The binder covers a face of the CRISPR-associated endonuclease Cas2, from an unclassified Candidatus Nitrotoga, that is built largely of beta strands and mixes hydrophobic side chains with polar ones. The binder is a nanobody, with binding loops CDR1, CDR2 and CDR3. All structures and binding effects here are computed predictions, not experimental findings.

Target sequence: MHGFWIIAYDIADNRRRVRVDRVLKNYAVRVQESVFEGWISHSRLRQLKRELHAEMDTVHDHIRLYALCHWCEGAIKSQGKGRRAEDVDYYIF

Starting nanobody: QVQLVETGGGLVQPGGSLRLSCTASGFTVSGYVMTWYRQAPGKQRELVAVISSLMGRTNYTDSVRGRFTISRDNTKNMVYLQMNSLKPEDTAVYYCNVLLSSSWGQGTQVTVSS

The two are predicted to dock like this:
């Protein structure tokens, strides 16, 4: 099952930001300086989250994923900002 | 200079409709993820609707899904929020913005009251 995702980040450290950008380019297309969009399967989204976690500093960095597809409703069900086990903030519409 | 101006708010009875407009200058709305937020008195600003840059895909917070529609008109460089079946809990100041921007306009007041 595929969903359309917006991925937005707030990463102050230049080296970590460059590494996060490189990960995101494998899954999505940059539309703003710190915002990517892409059509991502459920399994590739799980892989993306693992790769992002490997590059980010969970204390200082924030990455938010926004689901914009009705087909991904069952994957992430919470509304608003929240923290999950992967240390990445999630937004679900 | 980048500017977003919200208009179209007003007083409306429950069950009524309003169409909010967001006029952008200094940038092209189609190149950005555009959003509507709202803020009721004493509450935090909350995301209401989003429209993606690449494919114009949309989503909504649960409380407005099926009642509100975000859209954009690239020829006029505008973003809209069509609000139908309005409820008193929709009373708030509504803001449009670019995703991740901390620069807010004045917003437009929507009041739903009998």
């Amino acid at each position: 099952m595929h969903g359309f995702w917006i991925i937005a980040y707030d990463i102050a450290d230049n080296r970590r930001r460059v590494r996060v950008d490189r990960v995101l380019k494998n899954y999505a297309v940059r539309v703003q300086e710190s915002v990517f969009e892409g059509w991502i399967s459920h399994s590739r989204l799980r892989q993306l989250k693992r790769e992002l976690h490997a590059e980010m500093d969970t204390v200082h960095d924030h990455i938010r994923l926004y689901a914009l597809c009705h087909w991904c409703e069952g994957a992430i069900k919470s509304q608003g900002k929240g923290r999950r086990a992967e240390d990445v903030d999630y937004y679900i519409f | 200079q980048v500017q977003l101006v919200e208009t179209g708010g007003g007083l409306v009875q429950p069950g009524g409709s309003l169409r909010l407009s967001c006029t952008a200058s200094g940038f092209t709305v189609s190149g950005y993820v555009m959003t509507w937020y709202r803020q009721a008195p004493g509450k935090q600003r909350e995301l209401v609707a989003v429209i993606s840059s690449l494919m114009g895909r949309t989503n909504y917070t649960d409380s407005v899904r099926g009642r509100f529609t975000i859209s954009r008109d690239n020829t006029k460089n505008m973003v809209y929020l069509q609000m139908n079946s309005l409820k008193p809990e929709d009373t708030a100041v509504y803001y449009c913005n670019v995703l991740l921007s901390s620069s807010w306009g004045q917003g437009t007041q929507v009041t739903v009251s009998s």

Residues are numbered sequentially along each chain, without an antibody scheme. Swaps are always in the binder, and each candidate is built on and compared with the current lead, initially the starting nanobody.

What does N59D do in CDR2?

Prediction: The swap is damaging. Binder N59 hydrogen-bonds to the backbone of target A67 and lies against L68, while the candidate has no reliable placement. Aspartate lacks the amide hydrogens that can donate to a backbone carbonyl, which may explain the loss.

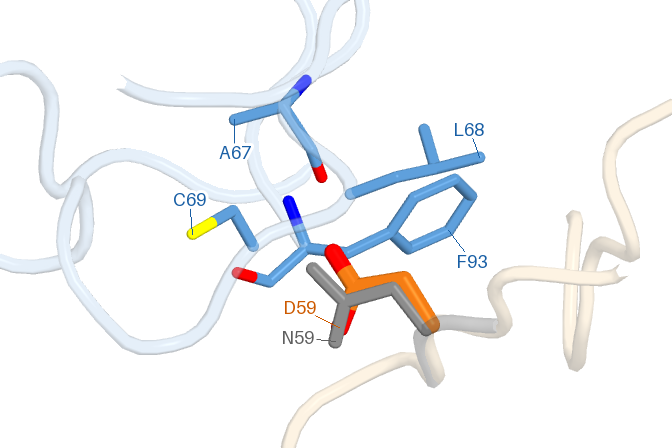
N59D is overlaid on the lead's pose near target A67 and L68, with the old side chain gray, the new one orange and target residues blue. Only one of the repeated predictions is pictured each time, with dashes for its possible hydrogen bonds; the text follows the consensus of the predictions, so the two can differ.

How does G31Y/V98R/L99Y fare?

Prediction: This combination is highly damaging, and no clear pose emerges. Binder G31 and V98 only graze the target around Q32, but L99 rests on target V35 and Y66 and makes a backbone hydrogen bond to Q32. Every swap adds bulk, so crowding is plausible, though none can be singled out.

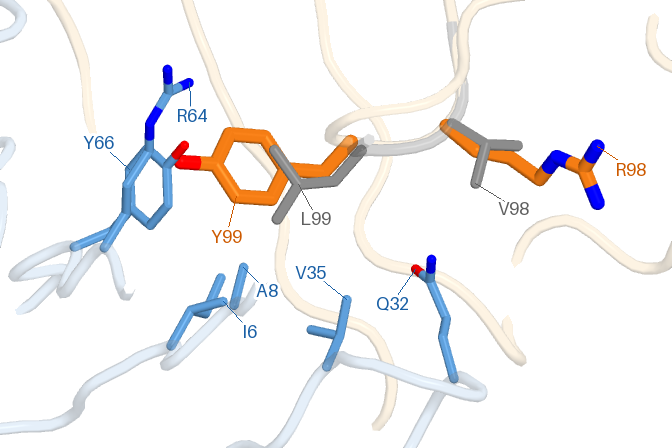
L99Y and V98R are overlaid on the lead's pose near target Q32, V35 and Y66.

What happens with L100D in CDR3?

Prediction: Severe damage follows. Binder L100 sits against target A8, S34 and V35, and with aspartate the docking becomes uncertain. A short, charged side chain probably pays to shed water here without replacing leucine's packing.

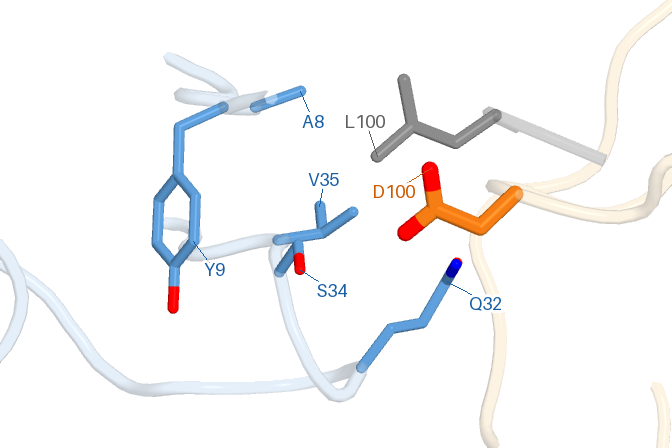
L100D is overlaid on the lead's pose beside target A8, S34 and V35.

And L100S, at the same position?

Prediction: Serine is damaging, though less so than aspartate, and also leaves the pose unsettled. It is uncharged but probably too short to fill leucine's place against target A8 and V35.

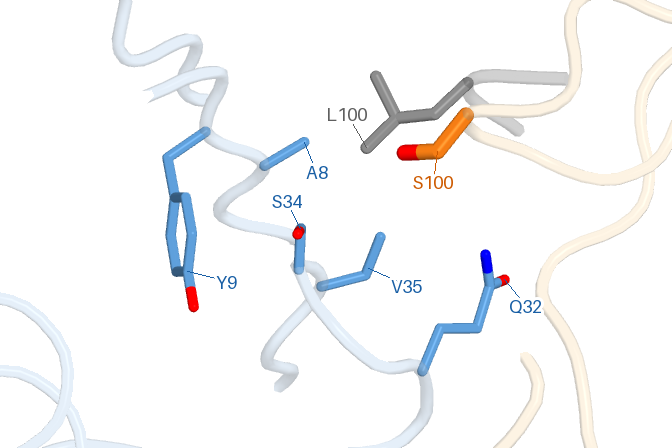
L100S is overlaid on the lead's pose near target A8, Y9 and V35.

What is the effect of G31Q/S52T/L100V?

Prediction: The set is strongly damaging, with no dependable binding arrangement. Binder S52 lies against target F4 and I6, where threonine adds a branch. Valine shortens the reach of position 100, and glutamine enlarges the peripheral position 31. Any of them could contribute.

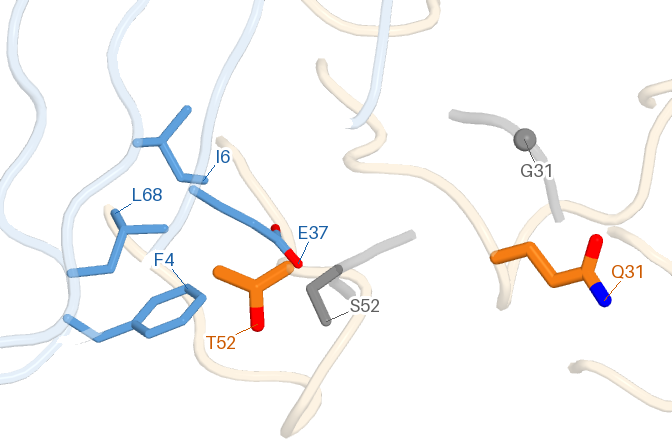
S52T and G31Q are shown with target F4, I6 and E37.

How does S52V/L100G compare?

Prediction: This pair is also very damaging, and its placement is unresolved. Glycine removes the side chain that meets target A8, S34 and V35. Valine suits the hydrophobic character of target F4 and I6 but may be too wide, although its own effect is not isolated.

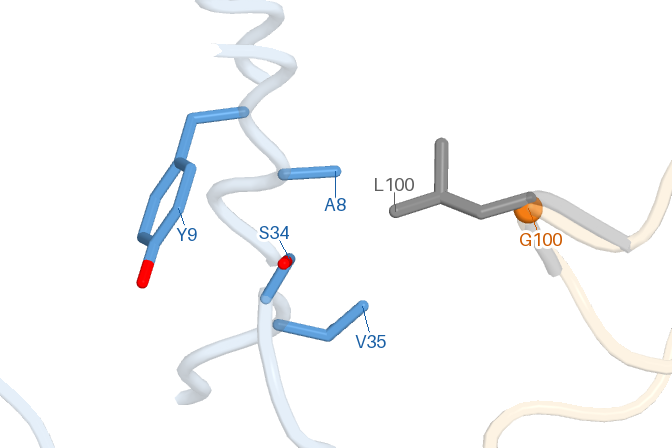
L100G is overlaid on the lead's pose beside target A8, S34 and V35.

What comes of S52N/S53T/L99E?

Prediction: The damage is large, and no convincing complex forms in the model. Binder S53 touches target V31 and makes a backbone hydrogen bond to E37. Enlarging both serines may crowd CDR2, while glutamate puts a charge where leucine meets target V35 and Y66.

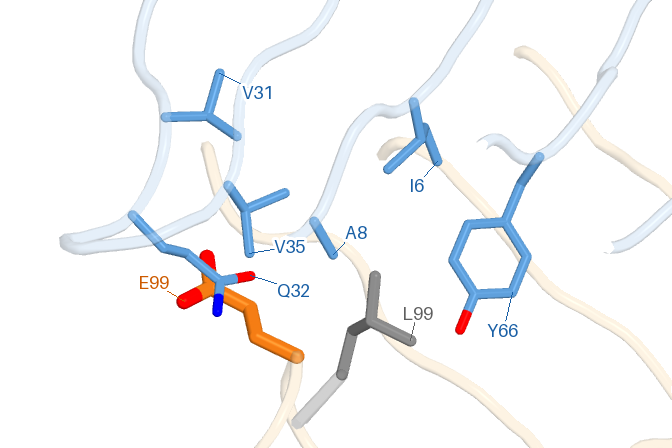
L99E is overlaid on the lead's pose near target Q32, V35 and Y66.

What does S52K do alone?

Prediction: Lysine is severely damaging and leaves the pose in doubt. It puts a long, charged side chain where serine fits against target F4 and I6. Every candidate enlarging position 52 fares badly, suggesting limited room, but only this one tests the position alone.

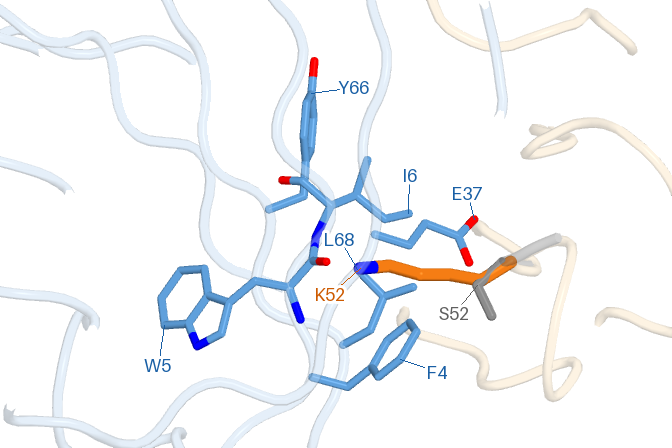
S52K is overlaid on the lead's pose near target F4, I6 and E37.

Where does V50E/L54G/L99F land?

Prediction: It is heavily damaging, without a trustworthy pose. Glutamate brings charge to binder V50's hydrophobic contact with target L68. Glycine removes the binder L54 side chain from target V31 and E37, and phenylalanine needs more room at position 99. Their separate costs are unknown.

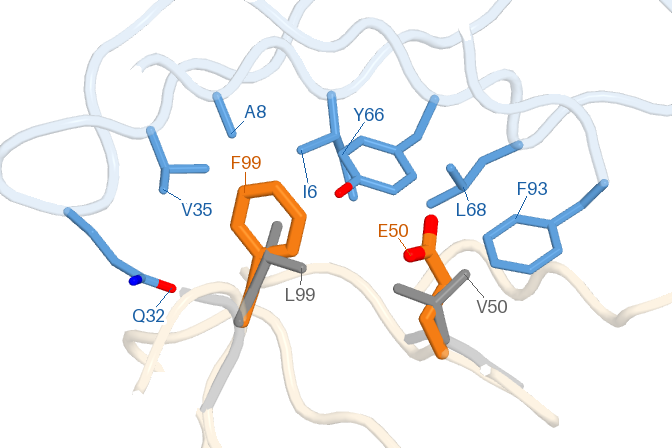
L99F and V50E are overlaid on the lead's pose near target V35, Y66 and L68.

What about L99S/L100S?

Prediction: The double swap is very damaging, and docking is again uncertain. The two leucines together cover target A8, S34, V35 and Y66. The result is worse than for L100S alone, suggesting that binder L99's side chain matters too.

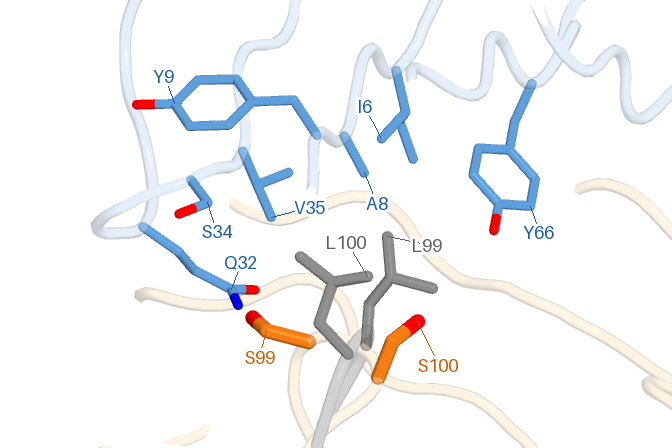
L99S and L100S are overlaid on the lead's pose near target A8, V35 and Y66.

How does R57I/L100Q fare?

Prediction: The pair is advantageous, and this candidate becomes the current lead. Binder I57 keeps arginine's contacts with target F4 and W39 and adds L68, a hydrophobic setting that suits isoleucine. Binder Q100 gives up target S34 but stays against A8 and V35 and hydrogen-bonds to the Y9 backbone. Glutamine may have the reach that aspartate and serine lack, though either swap could supply the gain. Elsewhere, binder V33 loses contact with target E37.

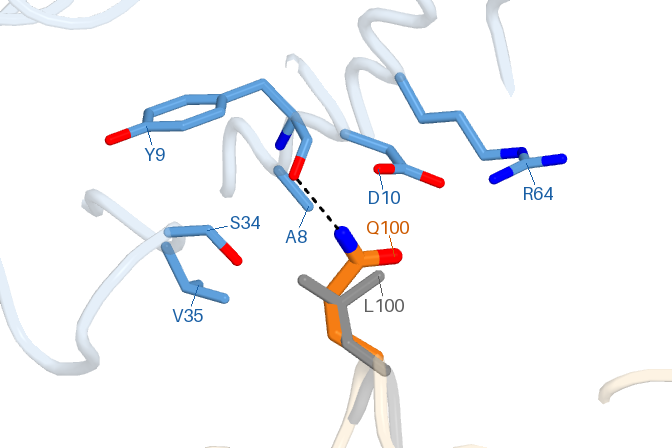
L100Q is shown with target A8, Y9 and V35.

What follows from L54M/N59D/V98P?

Prediction: These swaps are highly damaging, leaving no reliable pose. In the current lead, binder L54 touches target V29, V31 and E37, a fit that methionine could alter. N59D, already costly alone, again removes the amide by target A67, and proline may distort CDR3.

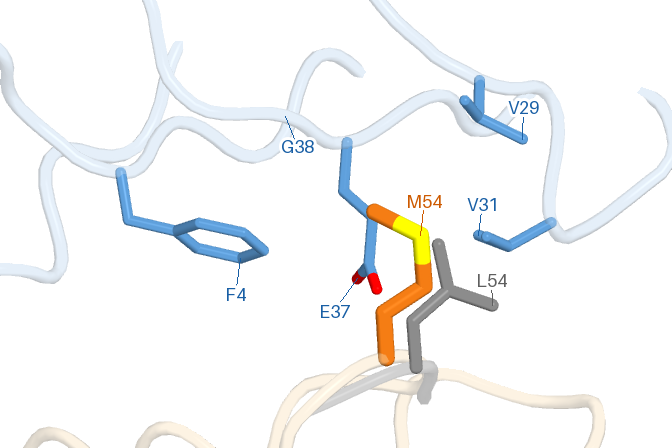
L54M is shown with target V29, V31 and E37.

What does S53Y/V98F do?

Prediction: Large damage results, and the binder cannot be placed with confidence. Aromatic rings replace small side chains beside target V31 and E37 (position 53) and Q32 (position 98). Either could prevent a close approach.

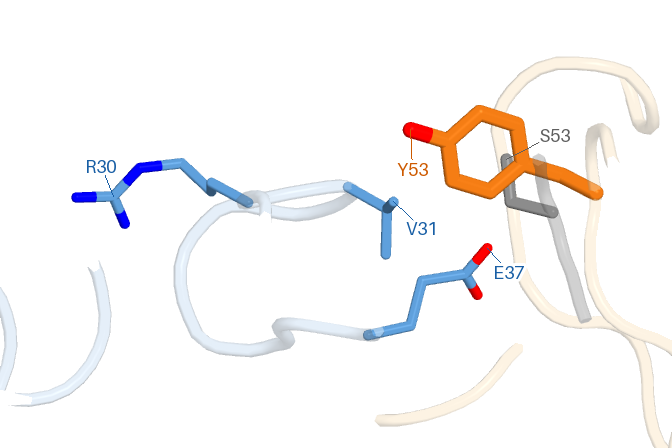
S53Y is overlaid on the lead's pose near target R30, V31 and E37.

And S53A on its own?

Prediction: Alanine is advantageous and is carried into the current lead. Like serine, it touches target V31 and keeps the backbone hydrogen bond to E37, while binder L54 loses contact with target V29. The contacts do not explain the gain, though dropping a hydroxyl beside valine may help.

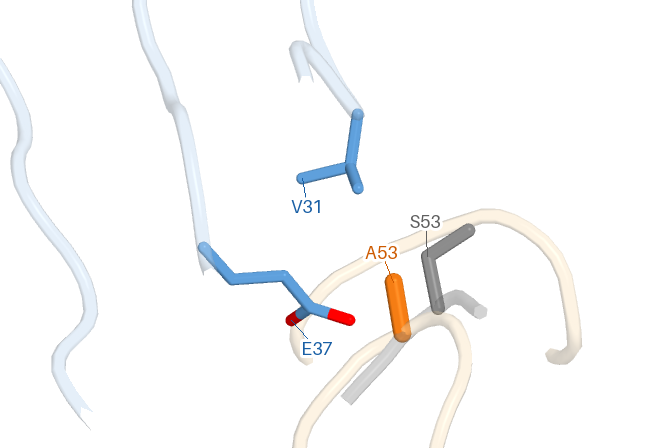
S53A is shown with target V31 and E37.

How does A53N/L99G compare?

Prediction: It is severely damaging, with no settled pose. Asparagine adds size and polarity beside target V31, while glycine removes the leucine resting on target Y66 and may loosen the backbone that bonds to Q32. Either could be responsible.

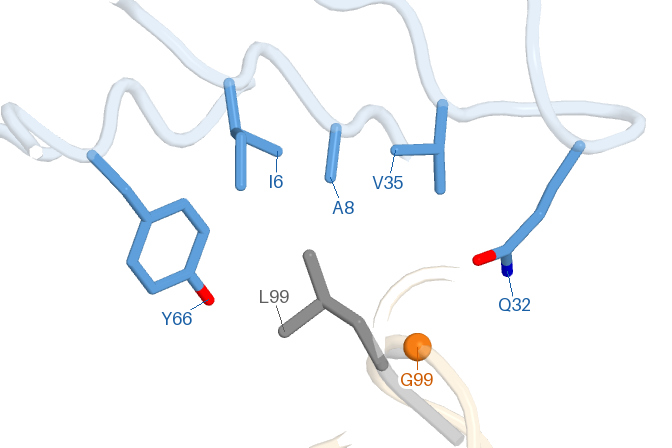
L99G is overlaid on the lead's pose near target Q32, V35 and Y66.

What is the effect of Y32L/V50I/L54S?

Prediction: Together they are advantageous, and all three enter the current lead. Binder L32 meets target Q32, as tyrosine does. Binder I50 keeps target L68 and trades F93 for I6 and Y66, perhaps filling this hydrophobic patch better. Binder S54 gives up packing on target V31 and E37, but keeps the backbone hydrogen bond to E37 and adds one from its hydroxyl. Binder M55 also moves from target F4 to W39. The credit cannot be divided among the swaps.

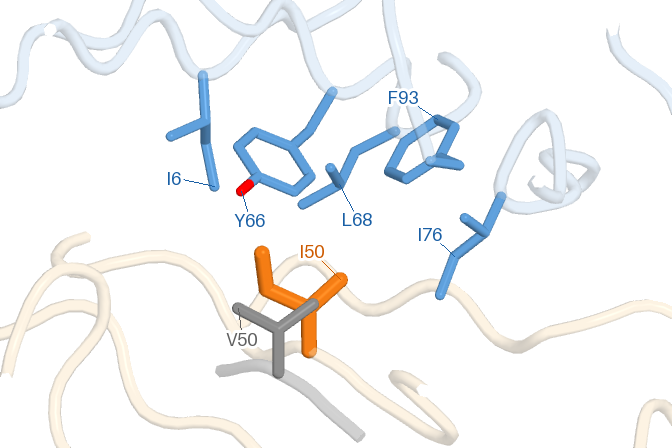
V50I is shown with target I6, Y66 and L68.

What happens with S54H/I57V?

Prediction: The pair is tolerated, with essentially no change, so the current lead stays. The pose shifts, and binder H54 retains only the backbone hydrogen bond to target E37. Binder V57 keeps target F4 and L68, but both it and M55 lose W39. Those lost contacts may be dispensable, or the shift may compensate for them.

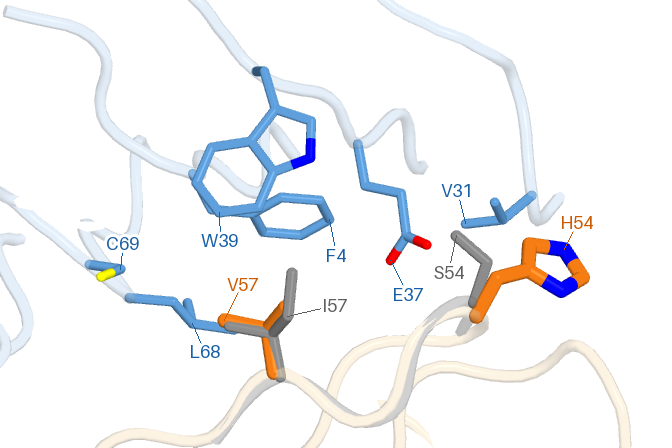
I57V and S54H are shown near target F4, E37, W39 and L68, with the old binder overlaid on the new pose.

The best design overall carries Y32L/V50I/S53A/L54S/R57I/L100Q. It is predicted to be far better than the starting nanobody, and its modelled interface is confident.

Final nanobody: QVQLVETGGGLVQPGGSLRLSCTASGFTVSGLVMTWYRQAPGKQRELVAIISASMGITNYTDSVRGRFTISRDNTKNMVYLQMNSLKPEDTAVYYCNVLQSSSWGQGTQVTVSS

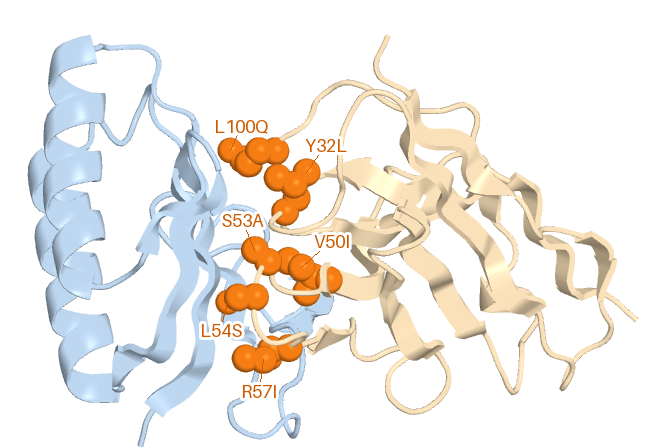
The final complex shows the target in pale blue and the binder in pale orange, with side chains that differ from the start as orange spheres.

For this target, the predictions favor hydrophobic coverage of F4, I6, Y66 and L68, supplied by binder V33, I50, I57 and L99, with framework L47 reaching target Y66, I76 and F93. They favor small residues at binder positions 52 and 53, serine and alanine respectively. Position 54 appears more flexible, with its backbone hydrogen bond to target E37 persisting across leucine, serine and histidine. Among polar side chains, they favor N59, whose amide bonds to the target A67 backbone, and at position 100 one long enough to lie against target A8 and V35, as glutamine does while bonding to the Y9 backbone.

The predictions disfavor aspartate at binder position 59, lysine at 52, and short side chains at 100. Replacing L99 or putting bulk at 53 also looks risky, though that evidence comes only from combined swaps.